# Design review: a minibinder against an anti-sigma factor antagonist

An isoleucine stood out on one helix of the target, an anti-sigma factor antagonist from Actinomycetota. The second and third helices of the starting design, an 87-residue minibinder, both met this side chain, and the third continued across the neighboring surface. All structures and binding outcomes described here were computed, and none was checked by experiment.

Target sequence: MELSLQTRTVADNTVLEVGGEIDVYTAPRLRERLLELIAEGERRLLVDLAGVEFLDSTGLGVLVGVQRLLGAQGGHLGLVCRQERILKVFRITGLDRFFDMHFSVEEAAAAISDDDMASPDGEEPGSRAGPTAEDAPEAPGS

Starting binder sequence: SSEAEQRKLFREFLVELLKEAVGMSEEQAKASADQVLKNADSLQEAGELAMSALDFLLISKYGPDDPEGKRIAEEGKKKIREFVASQ

Folding the sequences together gives this model.
């Protein structure tokens, strides 16, 4: 099954709509498209998995790599997914806490927009609901 | 041996594998193992989910292209396959 990739803009987020199966054969195209968006200067990406029927570890590896790259550049990656069969792998691995996950593009865009009202720089500290590294700055006291 | 006994043995095996391969705390490894078993209808499916989870965890820890993470993942998946086959 061929991978479908379409880009649109929602509230200053670049949304990559993904359809089909993400596996060892298609994941390179997903990676290439995401890296192109980053190279073009996009720093706020949403990957909409609503049309994805299958996602394996190769596909998740792409998403992990992109999140790390965006984070190093001060950017942000959000995922949109509602399919229980896909969400269970994220829950099993704990990656549902590693990624900024949402049930809809509208929900994701609203959450990111709230952060932008504070400041573009305010996003870097890992957001108020995001990574634990920013939420545990008191290593000596904890 | 019963399915319940096989699942208990697989859980204990997976907990130790996750602690050793990923460096999870016992609490984290138990939570992940319980999720694998909760989301699997058979020992075969539990093995497949565990292998997927191991790949994901090691990709998260080492990065998608790190040879050490890949080596550890392949070794762990081999152990999972061998365990499932032995039941």

Each variant carried one binder substitution and was compared with the parent sequence, meaning the best design up to that point.

## 1. D55S

The D55S substitution in binder helix 3 was predicted to bind worse. Asp55 had rested against target Ser57, and with serine in its place the binder could not be positioned reliably. The shorter, neutral side chain may have given up useful contact, and the parent sequence was kept.

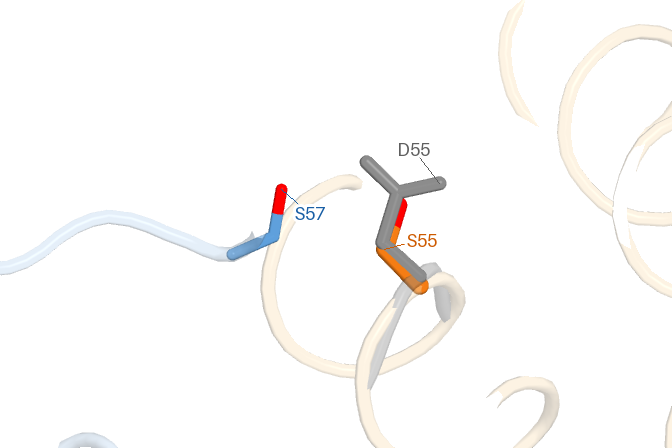
D55S laid onto the parent's pose near target Ser57, with the old side chain in gray, the new one in orange and target residues in blue. Only one of the repeated predictions is pictured each time, with dashes for its possible hydrogen bonds; the description keeps to bonds found in a majority of the models.

## 2. K61V

K61V, also in helix 3, was a predicted loss. Binder Lys61 had only grazed target Arg68, and the variant gave no dependable bound arrangement. So faint a contact did little to explain the result.

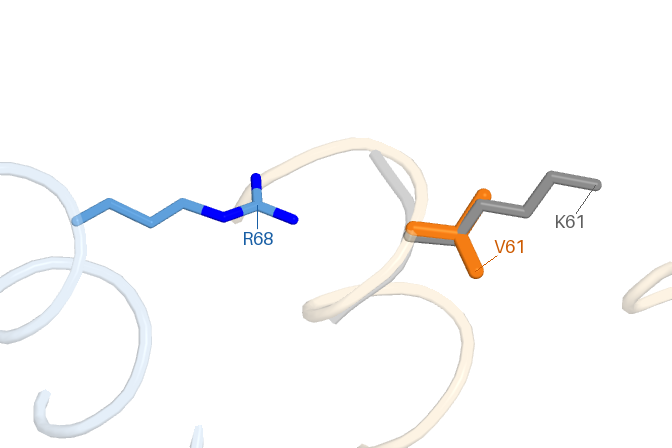
K61V superimposed on the parent's pose, beside target Arg68.

## 3. I59F

With I59F in helix 3, the binder was predicted to bind more weakly. Its Ile59 had lain against target Gly61 and Val64. Glycine lets a neighboring helix approach closely, so a rigid ring may have been too bulky there, although the variant's placement was too uncertain to confirm this.

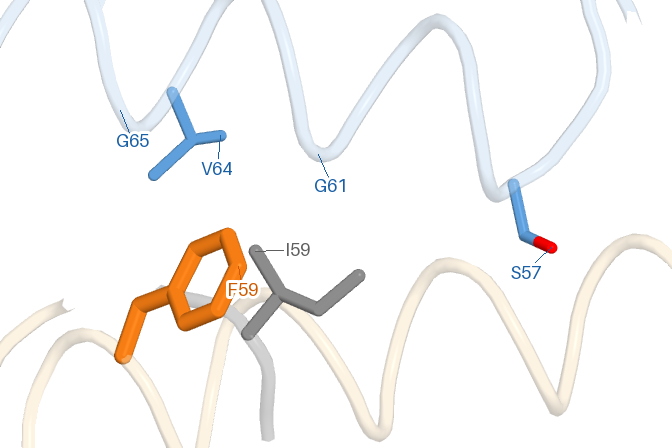
I59F with target Ser57, Gly61, Val64 and Gly65.

## 4. P64K

P64K, in the loop after helix 3, was computed to be unfavorable. Binder Pro64 had contacted target Gly61, while the lysine's contacts could not be assigned with confidence. Exchanging a compact, constrained residue for a long, flexible one may have loosened this edge of the interface.

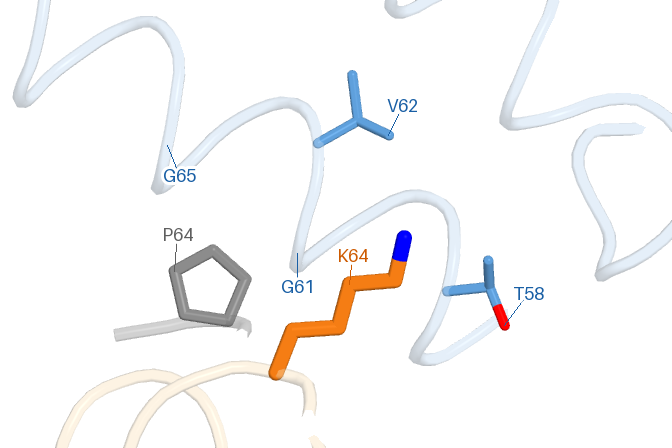
P64K with target Thr58, Gly61, Val62 and Gly65.

## 5. K61L

The K61L variant was predicted to bind worse. It replaced the binder lysine that brushed target Arg68 and yielded no trustworthy pose. Leucine suits helices better than valine does, so poor helix formation was an unlikely explanation for both losses at this position. Both did exchange a charged side chain for a hydrophobic one.

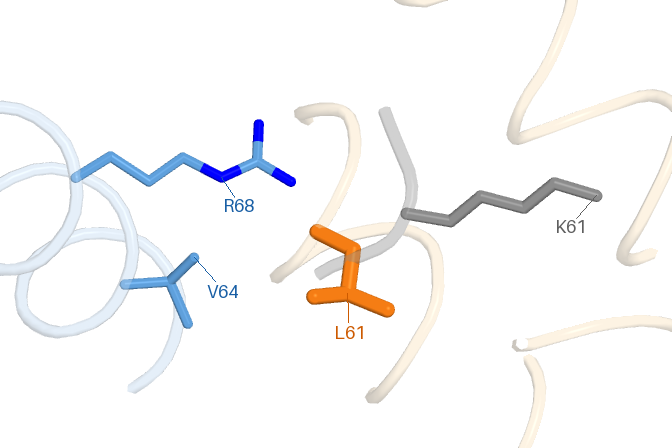
K61L near target Val64 and Arg68.

## 6. F56V

F56V in helix 3 brought a predicted loss. Binder Phe56 had spread across target Asp56, Ser57, Leu60, Val89, Thr93 and Leu95, a largely nonpolar patch. The variant had no well-defined binding mode, plausibly because valine was too small to cover that surface.

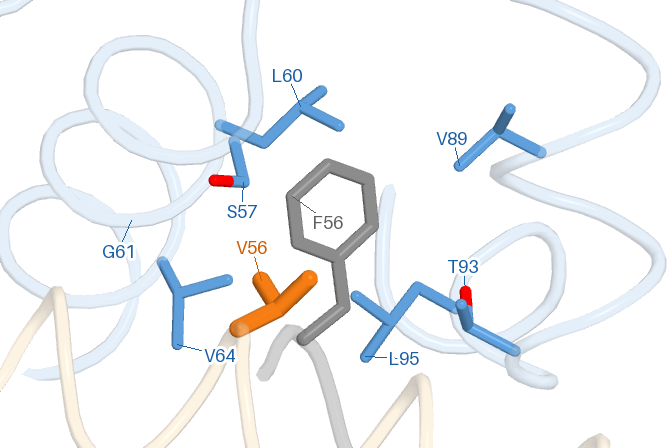
F56V among target Ser57, Leu60, Val64, Val89, Thr93 and Leu95.

## 7. V36F

In helix 2, V36F was predicted to weaken binding. Binder Val36 had been just within reach of target Ile92, and enlarging it left the complex uncertain. The light contact may not have meant there was room for an aromatic ring.

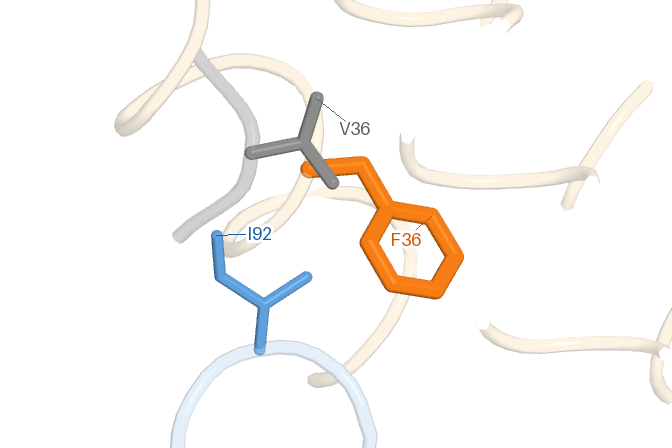
V36F beside target Ile92.

## 8. Y62A

Trimming a helix 3 side chain with Y62A was computed to be unfavorable. Binder Tyr62 had made only glancing contact with target Arg68, and the alanine variant could not be placed with confidence. The interface contacts offered no clear cause.

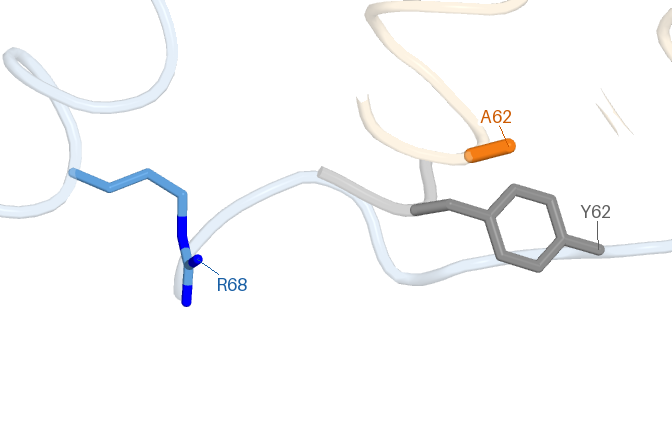
Y62A beside target Arg68.

## 9. F56I

The binder carrying F56I was predicted to bind more weakly. Its phenylalanine had covered the patch around target Leu60, Val89, Thr93 and Leu95, and no reliable pose emerged with isoleucine. Together with F56V, this suggested that hydrophobicity alone could not replace the ring's breadth. The starting design remained the parent sequence.

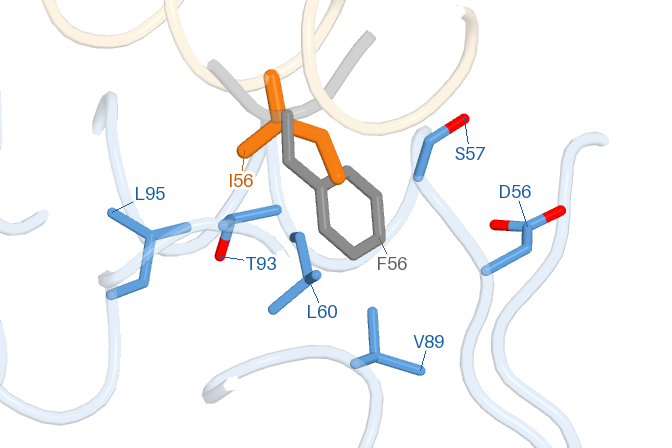
F56I among target Asp56, Ser57, Leu60, Val89, Thr93 and Leu95.

## 10. S52F

S52F in helix 3 was predicted to bind far better. Binder Ser52 had scarcely reached target Val89, whereas Phe52 pressed against target Asp56, Ser57, Leu60, Val89, Ile92 and Thr93 and made a backbone hydrogen bond with Ser57. The ring probably filled a mostly hydrophobic space that serine had left empty.

The binder also shifted. Its Asn39 gained a backbone hydrogen bond with target Lys88 and a hydrogen bond to target Arg91, and its Asp41 formed a salt bridge with that lysine. In exchange, binder Ser32 and Gln35 let go of target Ile92, and binder Phe56 left target Asp56. This variant became the parent sequence.

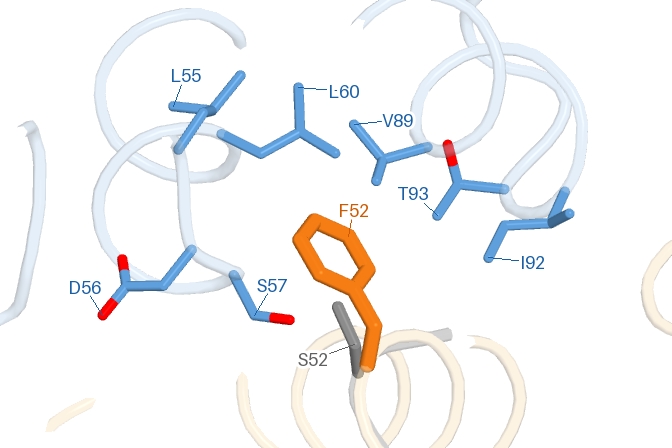
S52F with target Leu55, Asp56, Ser57, Leu60, Val89, Ile92 and Thr93.

## 11. F52Y

Adding a hydroxyl to the new ring with F52Y caused a large predicted loss. Binder Tyr52 hydrogen-bonded to the backbone of target Leu55 but kept only Val89 among phenylalanine's packing partners. The pose moved, bringing binder Ser32, Gln35 and Val36 onto target Ile92 as binder Asn39 left it. The salt bridge from binder Asp41 to target Lys88 broke, as did the backbone hydrogen bond from binder Phe56 to target Ser57. Accommodating the hydroxyl seemed to cost the ring its snug fit, and Phe52 was retained.

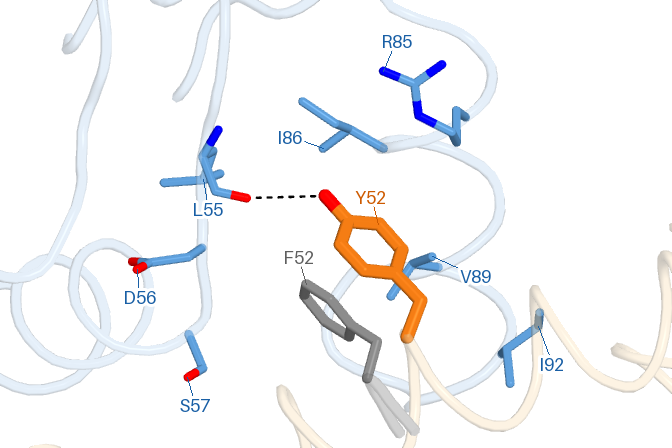
F52Y with target Leu55, Asp56, Ser57, Arg85, Ile86, Val89 and Ile92.

## 12. N39E

N39E in helix 2 was computed to be favorable. Like the asparagine, binder Glu39 lay against target Lys88, Arg91 and Ile92 and made a backbone hydrogen bond with Lys88. Its hydrogen bond to Arg91, however, became a salt bridge, and binder Gln35 regained contact with target Ile92. Pairing an acid with this basic patch apparently outweighed any repulsion from nearby target Glu84. N39E joined S52F in the parent sequence.

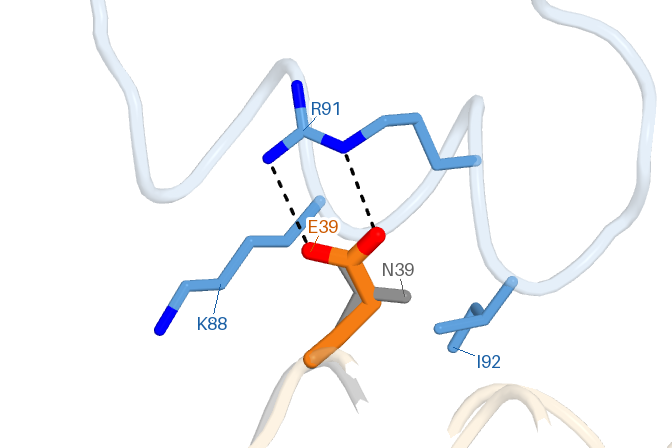
N39E facing target Lys88, Arg91 and Ile92.

## 13. F52Y with Glu39 present

On the updated parent sequence, F52Y was predicted to bind worse. This time binder Tyr52 kept much of the ring's packing, added target Leu55, and hydrogen-bonded to the backbones of target Leu55 and Asp56. It nevertheless lost target Ile92 and Thr93, while binder Phe56 stopped packing against target Ser57. In both backgrounds, new hydrogen bonds appeared not to repay the lost nonpolar contact, and phenylalanine stayed.

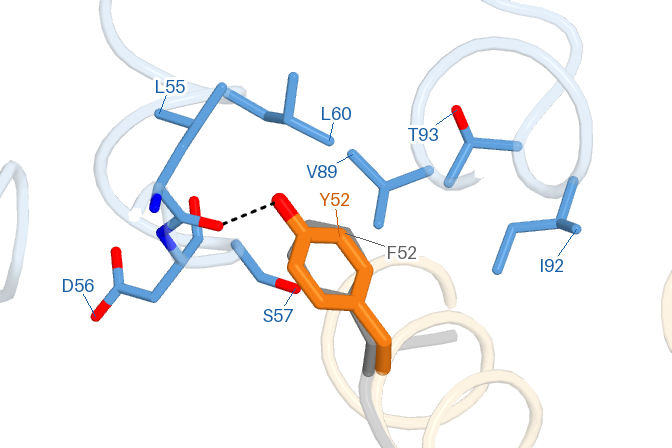
F52Y with target Leu55, Asp56, Ser57, Leu60, Val89, Ile92 and Thr93.

## 14. A53L

With A53L in helix 3, the design was predicted to bind more tightly. Binder Ala53 had only skimmed target Ile92, but leucine settled against both Ile92 and Thr93. Binder Val36 also closed onto target Ile92, and binder Phe56 reached target Val64. Meanwhile, binder Phe52 ceded Ile92 and Thr93 to the leucine, and binder Glu45 no longer packed against target Lys88. The gain probably reflected fuller coverage of the hydrophobic surface, now shared among neighboring side chains. A53L was carried forward.

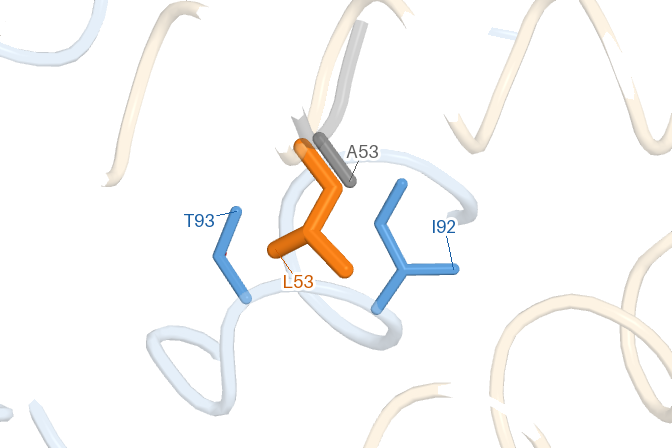
A53L against target Ile92 and Thr93.

## 15. V22P

V22P in helix 1 left predicted binding essentially unchanged. Neither valine nor proline held a consistent contact with the target, which probably explained the indifference, even though proline often disrupts helices. The parent sequence kept Val22.

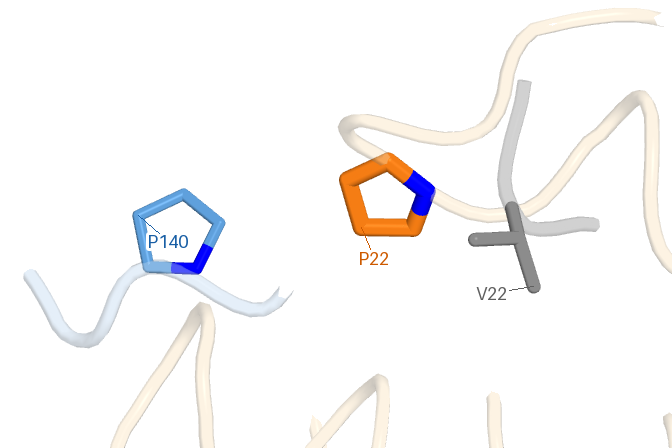
V22P shown with target Pro140.

## 16. F56Q

The F56Q variant was predicted to bind far more weakly. In the parent sequence, Phe56 covered target Leu60, Val64, Thr93 and Leu95 and made a backbone hydrogen bond with target Ser57. Glutamine retained only Thr93, and renewed packing of binder Glu45 against target Lys88 did not compensate. As with valine and isoleucine, the likely problem was the absence of a broad nonpolar ring. Phe56 was kept.

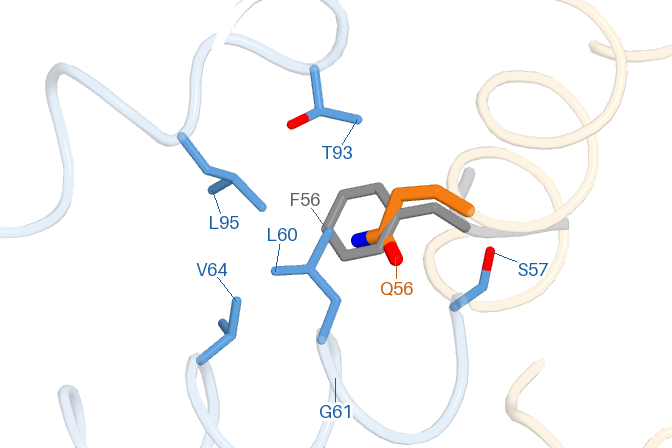
F56Q among target Ser57, Leu60, Gly61, Val64, Thr93 and Leu95.

## 17. L53K

L53K was computed to be unfavorable. Binder Lys53 still lay against target Ile92 and added a hydrogen bond to its backbone, but lost target Thr93. The contacts of binder Val36 with target Ile92 and binder Phe56 with target Val64, both gained with leucine, disappeared. Binder Gln35 did gain a hydrogen bond to the backbone of target Arg91, and binder Glu45 and Leu49 moved against target Lys88. Even so, leucine's branched nonpolar tip seemed to fit better than either a charged tip or a small alanine, and it was retained.

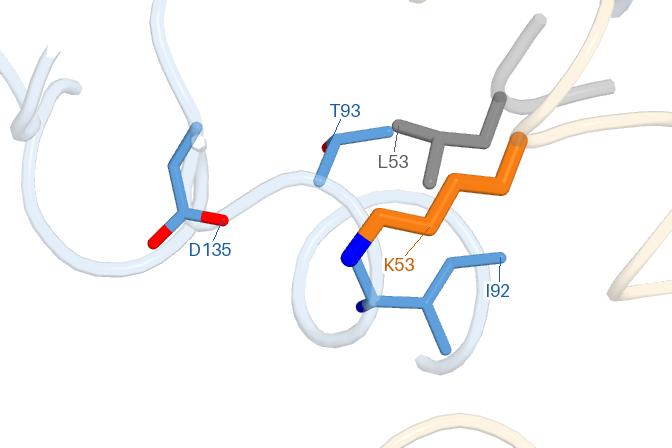
L53K with target Ile92, Thr93 and Asp135.

## The final design and what the target favored

The best design was variant 14, which combined N39E, S52F and A53L. It was predicted to bind far better than the start, and its interface was modeled with confidence.

Final binder sequence: SSEAEQRKLFREFLVELLKEAVGMSEEQAKASADQVLKEADSLQEAGELAMFLLDFLLISKYGPDDPEGKRIAEEGKKKIREFVASQ

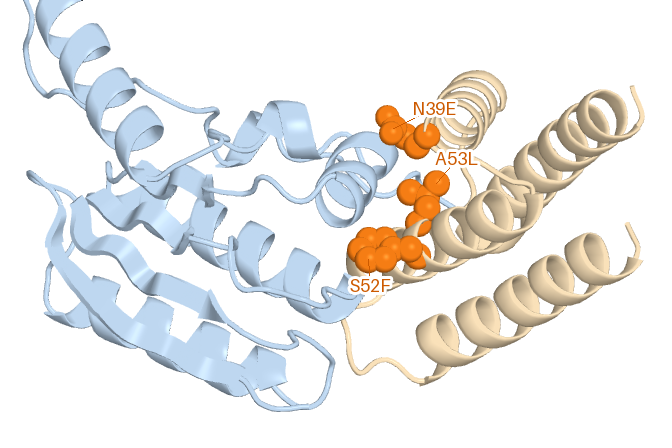
The whole final complex, with the target in pale blue, the binder in pale orange and the N39E, S52F and A53L side chains as orange spheres.

The predictions favored a hydrophobic center on binder helix 3. Phe52 covered target Asp56, Ser57, Leu60 and Val89, while binder Phe56 covered target Leu60, Val64, Thr93 and Leu95, and each made a backbone hydrogen bond with target Ser57. Between them, position 53 did best with leucine against target Ile92 and Thr93. Binder Gln35, Val36, Glu39 and Leu49 completed the surroundings of that isoleucine.

Beside this center, the predictions favored an acid at binder position 39, paired with target Arg91. Binder Asp41 and Glu45 formed salt bridges with target Lys88, although no substitution tested them directly. The changes tried at binder positions 36, 55, 59, 61, 62 and 64 were all predicted losses, but they were made only in the starting design and gave uncertain poses, so they argued for caution without establishing a mechanism.

The clearest things to avoid were tyrosine or a return to serine at binder position 52, a very small or positively charged residue at 53, and smaller or polar replacements for the ring at 56. At the center of this site, predicted binding benefited more from well-fitted nonpolar side chains than from extra hydrogen bonds.